The target was a DNA repair ATPase from Pasteurellaceae, possibly a single domain of the full protein. Its site ran along a helical stretch from R102 to K117 and onto the neighboring strands and loop that carry K123, L125, K128 and T129.

Target sequence: MNTLAKLLTEAIKQAEQERVKYEEKIKGLNQTILAYQTALNHAKEAIFSSNKKSRNVRFQSSPRQLVAHILKNEPNRWFSTNEITRQTMELDNQPVDDSLPRLHLQTIHSTLNHLVKQSLVEKKLEGKTCYWRLHR

Starting binder sequence: MSLEQKRFIANMYAEFFLEVKNKYEMQYTVNNFLDDASDFVSPERLAYFRRQLNRFARAGDKEAAIRFLREIF

The two are predicted to dock like this:
């Protein structure tokens, strides 16, 4: 083997060794990028879950259980949506003003409509007021 | 259901929109109205209400939702 062939053989070997070092660095960076992408996805999910939970809670107790308590206590009485909303807020230990928050009213109205569809509550509309009573 | 009763229900949801503060409350209110209305409007008319109200909810345009609800009956 002549002197030039030996020098070229060693140069090729060193270039190949250096290439392997860069391939290992690339592999490490790809693992790091994947780890950051995974963490980013978890962070997005945590923000979404926290925001969803905090925006949807109107009552500490179940609105369904609160409504059931009120209607069962006076099973023959027709209640307006406002009356039920006020009494559910009082049972849930919330402050109740002369004017009721509209989103509480909506929650109670929706709860009562679901109970009507299950044949547990009767509904009637008289004028501009919805009335509700326990289904017999 | 009489036309007056339908107007009452629609106006009730228009008033619910007055206190809506964010996109989730917008969509919550839209879904509740559509669920309530499904009992007294045709499927074709309900689909129209769904398209319009979902467009307003995506845009965050509660004033358009209020005007729409006050005018559909």
């Amino acid at each position: 083997m002549n002197t030039l062939a030996k020098l070229l053989t060693e140069a090729i070997k060193q270039a190949e060794q250096e290439r392997v070092k860069y391939e290992e660095k690339i592999k490490g960076l790809n693992q790091t990028i994947l780890a950051y992408q995974t963490a980013l996805n978890h962070a997005k999910e945590a923000i979404f879950s926290s925001n969803k939970k905090s925006r949807n809670v109107r009552f500490q107790s179940s609105p369904r259980q609160l409504v059931a308590h009120i209607l069962k206590n006076e099973p023959n009485r027709w209640f307006s949506t406002n009356e039920i909303t006020r009494q559910t807020m009082e049972l849930d230990n919330q402050p109740v003003d002369d004017s009721l928050p509209r989103l509480h009213l909506q929650t109670i109205h929706s709860t009562l409509n679901h109970l009507v569809k299950q044949s547990l509550v009767e509904k009637k509309l008289e004028g501009k007021t919805c009335y509700w009573r326990l289904h017999r | 259901m009489s036309l007056e009763q339908k107007r009452f229900i629609a106006n009730m949801y228009a008033e619910f929109f007055l206190e809506v503060k964010n996109k989730y409350e917008m969509q919550y209110t839209v879904n509740n109205f559509l669920d309530d209305a499904s009992d007294f409007v045709s499927p074709e008319r309900l689909a129209y209400f769904r398209r319009q109200l979902n467009r307003f909810a995506r845009a965050g345009d509660k004033e358009a939702a209020i005007r729409f609800l006050r005018e559909i009956f």

The binder was a 73-residue miniprotein that met the site with two helices. The first reached from target L125 to R102, while the second lay along Q106, N113 and K117. Mutated positions below always belong to the binder, and residues numbered above 100 always belong to the target.

All structures and binding outcomes here were predicted by computer, and none was measured. A script chose the mutations, applying each set to the current lead, which at first was the starting design.

## Variant 1: positions 15, 19, 22 and 25

Following E to P at position 15, E to D at 19, N to L at 22 and E to K at 25, predicted binding was greatly reduced. The variant could not be placed reliably on the target. In the current lead, binder E15 and E19 had engaged R102, E25 had formed a salt bridge with target R58, and N22 had made no steady contact. Proline may have disturbed the first helix and lysine may have repelled target R58, but neither effect was isolated.

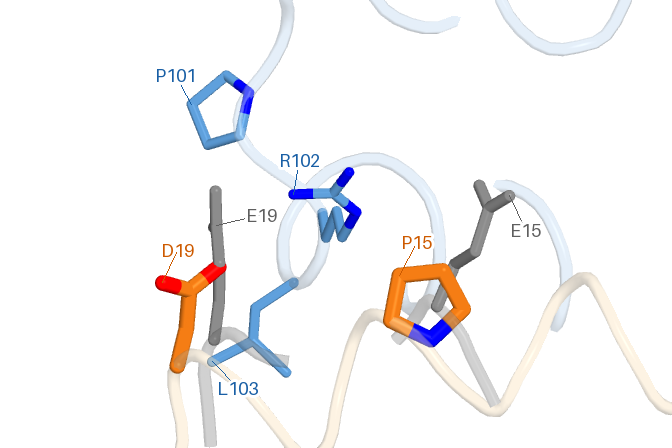
Binder mutations E to D at 19 and E to P at 15, laid onto the earlier design's pose near target P101, R102 and L103, with old side chains gray, new ones orange and target residues blue. These views use one predicted model apiece and draw its polar contacts as dashes; the text counts only contacts that most of the models share.

## Variant 2: positions 16 and 22

The variant with F to V at position 16 and N to L at 22 was a weaker predicted binder than the current lead. Binder F16 had rested against R102, L105 and Q106, whereas valine touched L103 in place of L105. Position 22 stayed clear of the target. Elsewhere, binder E15 lost its hydrogen bond to R102, and D39 its salt bridge with K117. Valine perhaps filled the space less well than a ring, though the other mutation could have contributed.

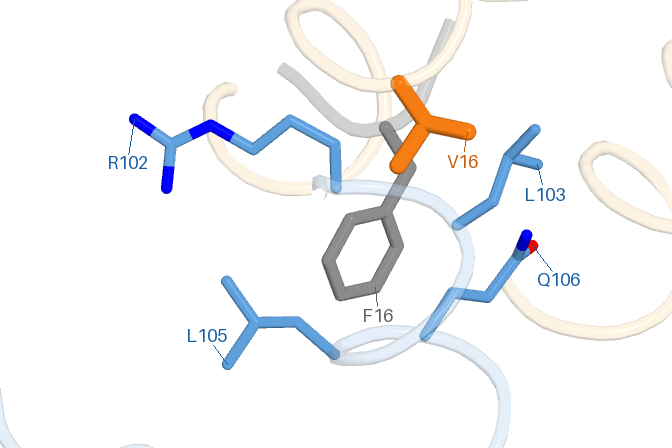
F to V at binder position 16, with target R102, L103, L105 and Q106.

## Variant 3: position 8

With F to W at position 8, binding was likely to be comparable. Tryptophan kept the phenylalanine's contacts with L125, K128 and T129, reached C130 and hydrogen bonded to the K128 backbone. Binder D39, however, lost its salt bridge with K117. The extra contacts brought no net advantage, and the mutation was not kept.

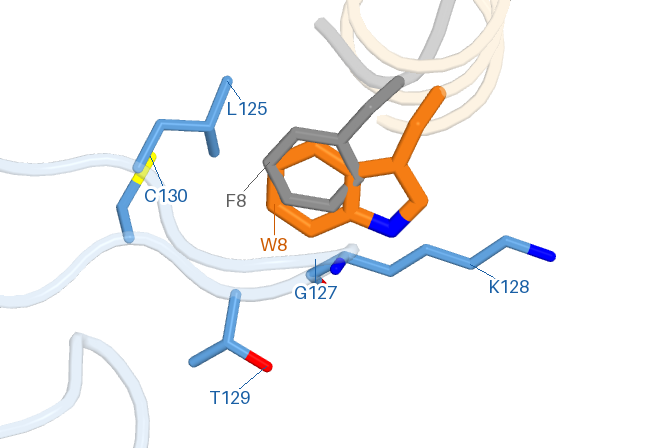
F to W at binder position 8, with target L125, G127, K128, T129 and C130.

## Variant 4: positions 16 and 24

Per the model, F to Y at position 16 with Y to L at 24 probably lowered affinity. Tyrosine lay against R102, L105 and Q106 as phenylalanine had, with no new hydrogen bond. In the second helix, binder Y24 had only grazed target R55, and leucine made no steady contact. These small differences did not clearly explain the decline.

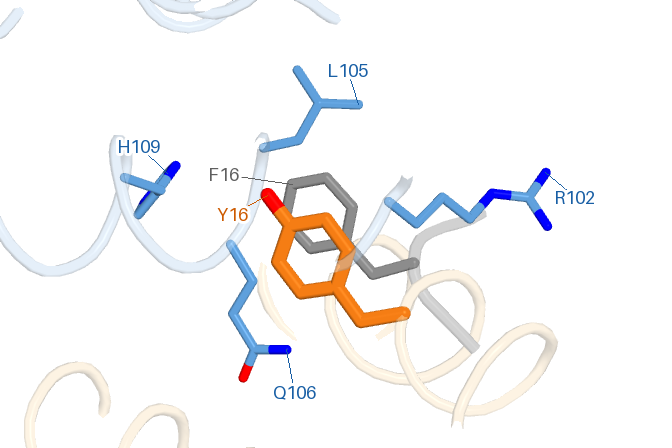
F to Y at binder position 16, with target R102, L105, Q106 and H109.

## Variant 5: position 19

The binder was altered by E to Q at position 19, and its predicted grip loosened. Glutamine still lay against R102 and hydrogen bonded to its backbone, but the salt bridge was gone. Since the two side chains are nearly the same shape, the missing charge was the likely cause. New contacts from binder E4 to K128 and from E15 to R102 did not compensate.

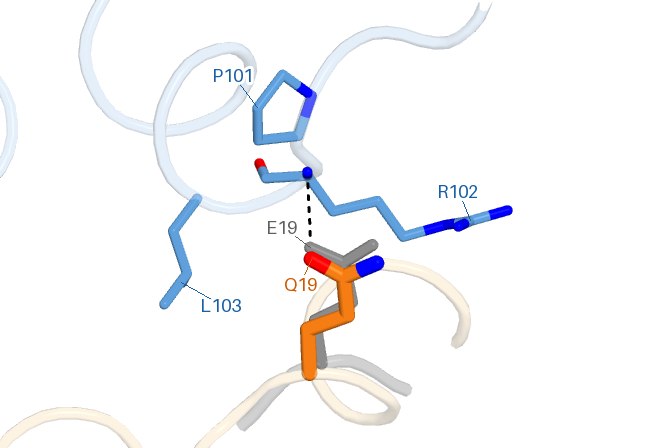
E to Q at binder position 19, with target P101, R102 and L103.

## Variant 6: positions 16 and 19

After F to Y at position 16 and E to Y at 19, computed binding fell sharply. No dependable bound arrangement emerged. Both original residues had touched R102, and the new pair removed an acid while adding bulk on neighboring helical turns. Either effect could have unsettled this end of the interface.

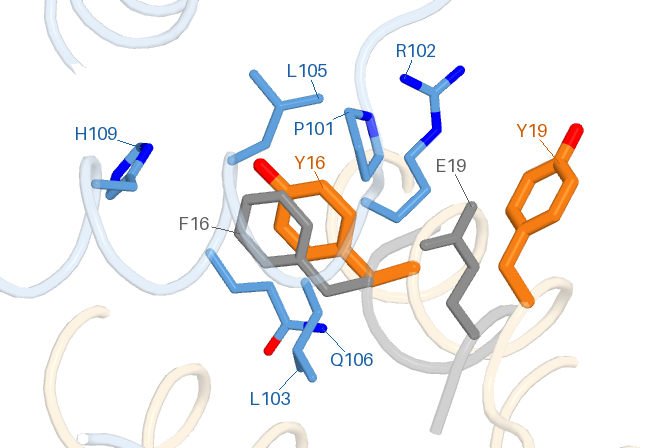
F to Y at binder position 16 and E to Y at 19, with target P101, R102, L103, L105, Q106 and H109.

## Variant 7: positions 5, 8, 15 and 16

The variant carrying Q to M at position 5, F to Y at 8, E to N at 15 and F to M at 16 was a much weaker predicted binder. Its position on the target was uncertain. Binder Q5 and F8 had covered L125, while E15 and F16 had met R102. Both ends of the first helix's contact surface thus changed together, and no single mutation could be blamed.

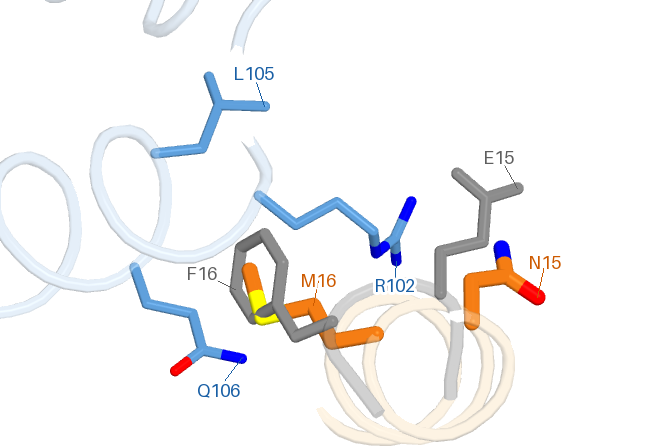
F to M at binder position 16 and E to N at 15, with target R102, L105 and Q106.

## Variant 8: positions 5 and 8

With Q to F at position 5 and F to V at 8, binding was expected to be far poorer. The model found no convincing placement. Both original side chains had leaned on L125, with binder F8 also reaching K128 and T129. Moving the aromatic ring one turn along the helix may have spoiled that fit, but the pair gave no verdict on either mutation alone.

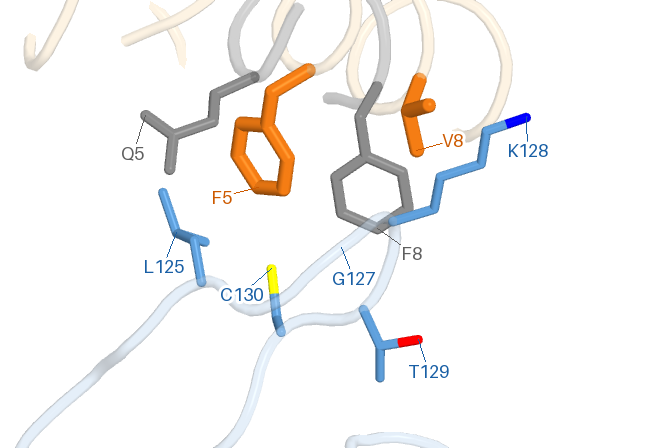
F to V at binder position 8 and Q to F at 5, with target L125, G127, K128, T129 and C130.

## Variant 9: positions 9 and 15

According to the model, I to L at position 9 with E to L at 15 probably lowered affinity a great deal. Here too, the complex could not be modelled with confidence. Binder I9 had touched L125, and E15 had shared a backbone hydrogen bond with R102. Different branching beside L125, or loss of negative charge near R102, could have been responsible.

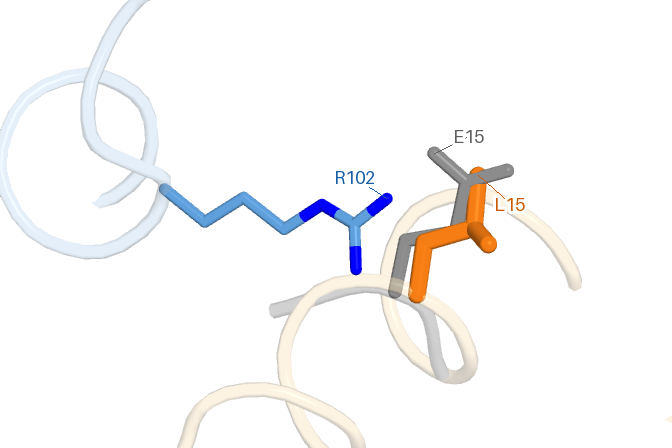
E to L at binder position 15, with target R102.

## Variant 10: positions 15, 16, 35 and 36

The binder received E to D at position 15, F to Y at 16, D to Y at 35 and D to E at 36. Its predicted grip tightened greatly, and this variant became the current lead.

In the first helix, binder D15 kept the backbone hydrogen bond with R102, and Y16 added a hydrogen bond to H109 while retaining the old ring's contacts. In the second, Y35 gave up the aspartate's salt bridge with K117 but kept the backbone hydrogen bond and spread across N113, H114 and K117. The longer E36 preserved the links to H109, N113 and K123 and also nestled against N113. Binder S38 gained a hydrogen bond to K117.

Broader coverage of the target helix plausibly helped, though the credit belonged to the set. Tyrosine at 16 had, after all, appeared in two variants that fared worse.

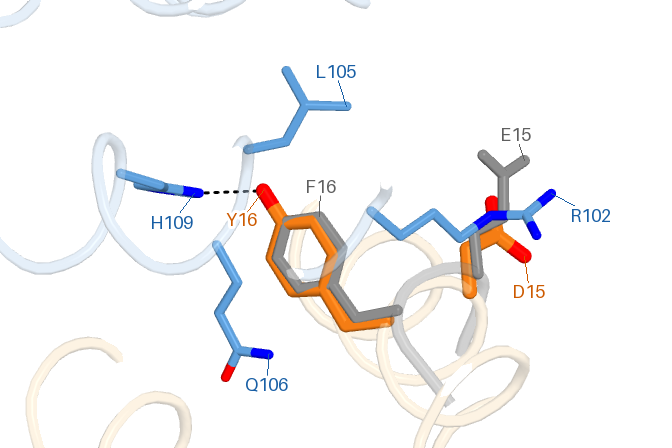
F to Y at binder position 16 and E to D at 15, with target R102, L105, Q106 and H109.

## Variant 11: positions 24 and 35

Following Y to W at position 24 and Y to Q at 35, modelled binding was much reduced. Binder Y24 had touched target S54, and tryptophan met target R55 instead. Glutamine at 35 retained contact with K117 but lost N113, H114 and the backbone hydrogen bond. Binder E36 also lost its close fit against N113, and S38 its bond to K117. This suggested that the ring at 35 supported the surrounding interface, although the tryptophan may have shared the blame.

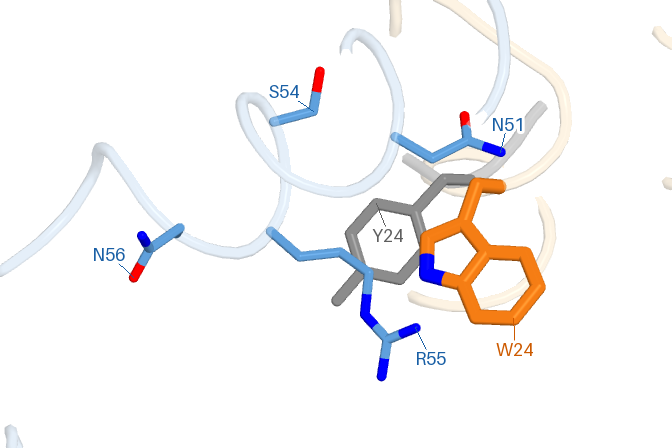
Y to W at binder position 24, with target N51, S54, R55 and N56.

## Variant 12: position 32

The N to L variant at position 32, set against the current lead, was a far weaker predicted binder. It had no reliable placement on the target. Binder N32 had hydrogen bonded to Q106 and S110 from the middle of the second helix. Leucine is similar in size but cannot make those side-chain bonds, so it probably left polar target groups without a partner.

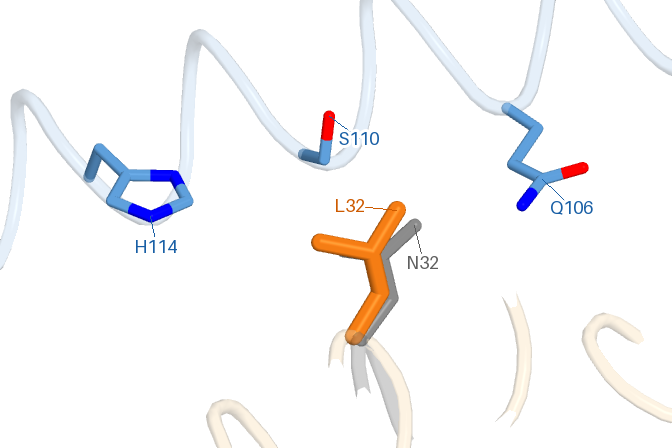
N to L at binder position 32, with target Q106, S110 and H114.

## Variant 13: position 19

If E to Y was made at position 19, binding was likely to be about the same. Tyrosine stayed against R102 but lost the salt bridge and the hydrogen bond to its backbone. Binder Y16 also lost its bond to H109, and L18 its contact with R102. Meanwhile, binder D15 formed its own salt bridge with R102, which may explain why removing the charge was tolerated here but not in variant 5. The mutation was not kept.

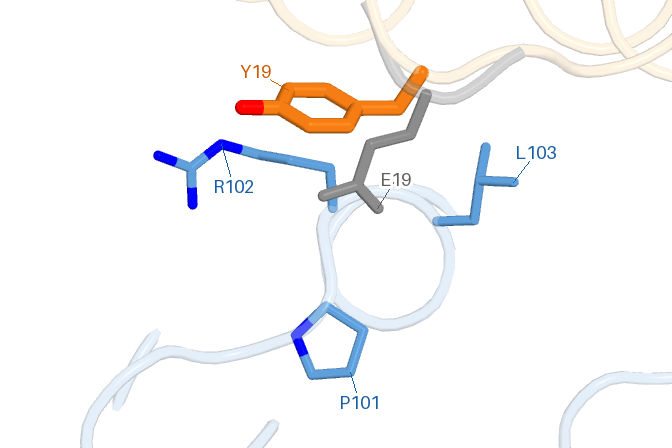
E to Y at binder position 19, with target P101, R102 and L103.

## Variant 14: positions 19 and 26

Per the model, E to D at position 19 with M to I at 26 probably boosted affinity, and both were carried forward. The shorter acid still touched R102 and kept the salt bridge, but no longer bonded to its backbone. Binder Y16 also lost contact with R102, and neither residue at 26 steadily touched the target. The contacts did not explain the gain, which could have come from either mutation.

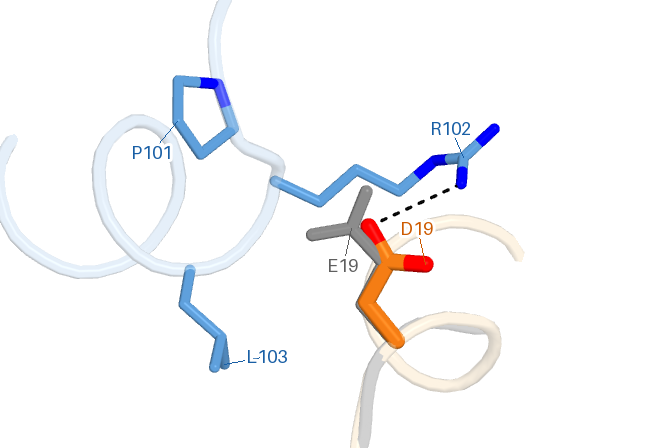
E to D at binder position 19, with target P101, R102 and L103.

## Variant 15: position 52

The binder was altered by Q to E at position 52, and its predicted grip stayed much as it was. This position lay in the third helix and made no steady target contact before or after. The added charge was presumably too distant to matter, and it was not kept.

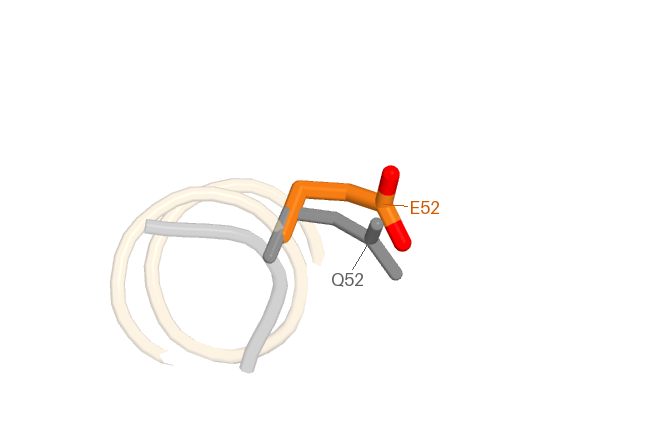
Q to E at binder position 52, with no target residue close enough to be drawn.

## Variant 16: position 8

Following F to V at position 8, predicted binding was enhanced, giving a new current lead. Valine kept the contacts with L125 and K128 but let go of T129. Binder M12 shifted from H109 to C130, and D15 regained its backbone hydrogen bond with R102. The smaller side chain may have let the first helix settle differently, although tryptophan had shown that bulk could be tolerated. The same mutation had been part of variant 8, so that decline probably reflected the phenylalanine at 5 or the earlier background.

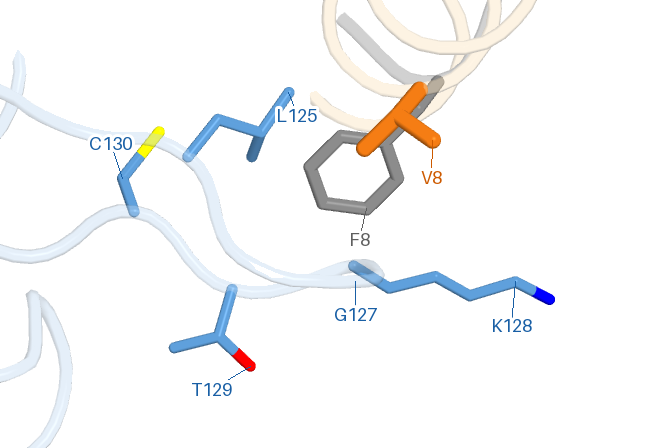
F to V at binder position 8, with target L125, G127, K128, T129 and C130.

## Variant 17: position 36

The E to T variant at position 36 was computed to be a much weaker binder than the current lead. Threonine kept a hydrogen bond to N113 but lost the bond to H109 and the salt bridge with K123. Binder Y35 also slipped off N113, and D15 lost its bond to R102. New hydrogen bonds from binder Y13 to N113 and from D19 to the R102 backbone did not make up for this. Aspartate and glutamate had both linked H109, N113 and K123, so threonine probably lacked the necessary charge and reach.

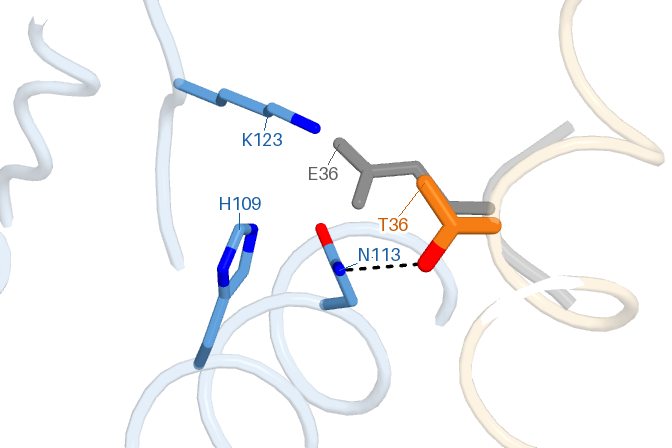
E to T at binder position 36, with target H109, N113 and K123.

## Variant 18: positions 9 and 13

With I to A at position 9 and Y to F at 13, binding was likely to be far poorer. Alanine lost the isoleucine's contact with L125, and phenylalanine only brushed H109, where tyrosine had rested firmly. Binder N32 moved against S110, but D15 lost its bond to R102 and Y35 its contact with N113. Trimming both side chains probably left the first helix poorly supported, though their separate effects were unknown.

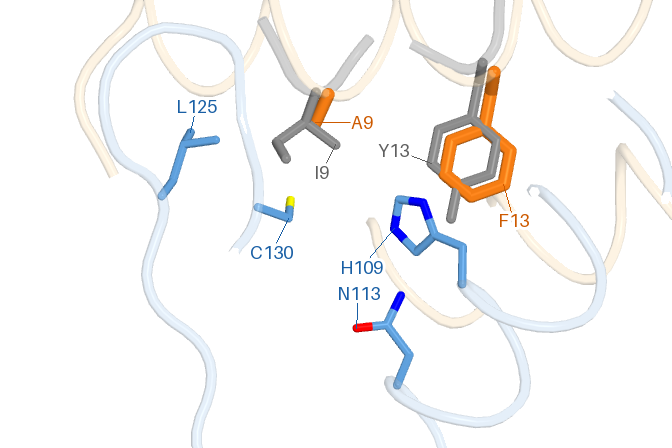
Y to F at binder position 13 and I to A at 9, with target H109, N113, L125 and C130.

## The final design

The best design overall was variant 16, which had a confidently modelled interface and far better predicted binding than the start. It carried F to V at position 8, E to D at 15, F to Y at 16, E to D at 19, M to I at 26, D to Y at 35 and D to E at 36.

Final binder sequence: MSLEQKRVIANMYADYFLDVKNKYEIQYTVNNFLYEASDFVSPERLAYFRRQLNRFARAGDKEAAIRFLREIF

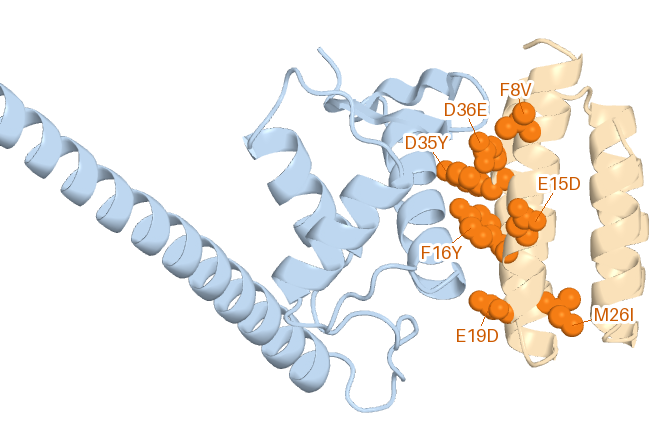
The final complex, with the target pale blue, the binder pale orange and the side chains that differ from the start shown as orange spheres.

## What this target wanted

The predictions favored polar partners along the middle of the target helix. The clearest cases were binder N32, bonded to Q106 and S110, and an acid at 36 linking H109, N113 and K123. Leucine at 32 and threonine at 36 were each very costly alone. Near R102, the predictions favored an acid able to form a salt bridge, usually from position 19 but in one variant from 15.

Aromatic residues at 13, 16 and 35 covered the same helix in the best design, with Y13 against H109, Y16 across L105, Q106 and H109, and Y35 across N113, H114 and K117. Support for these came only from combined mutations. Around L125, the predictions favored a compact valine at 8 alongside the original Q5 and I9, while a larger ring at 8 offered no gain.

Beyond preserving positions 32 and 36, the predictions argued against leaving R102 without an acidic partner. More tentatively, they disfavored replacing Q5 or I9, removing the rings at 16 and 35, or putting proline in the first helix.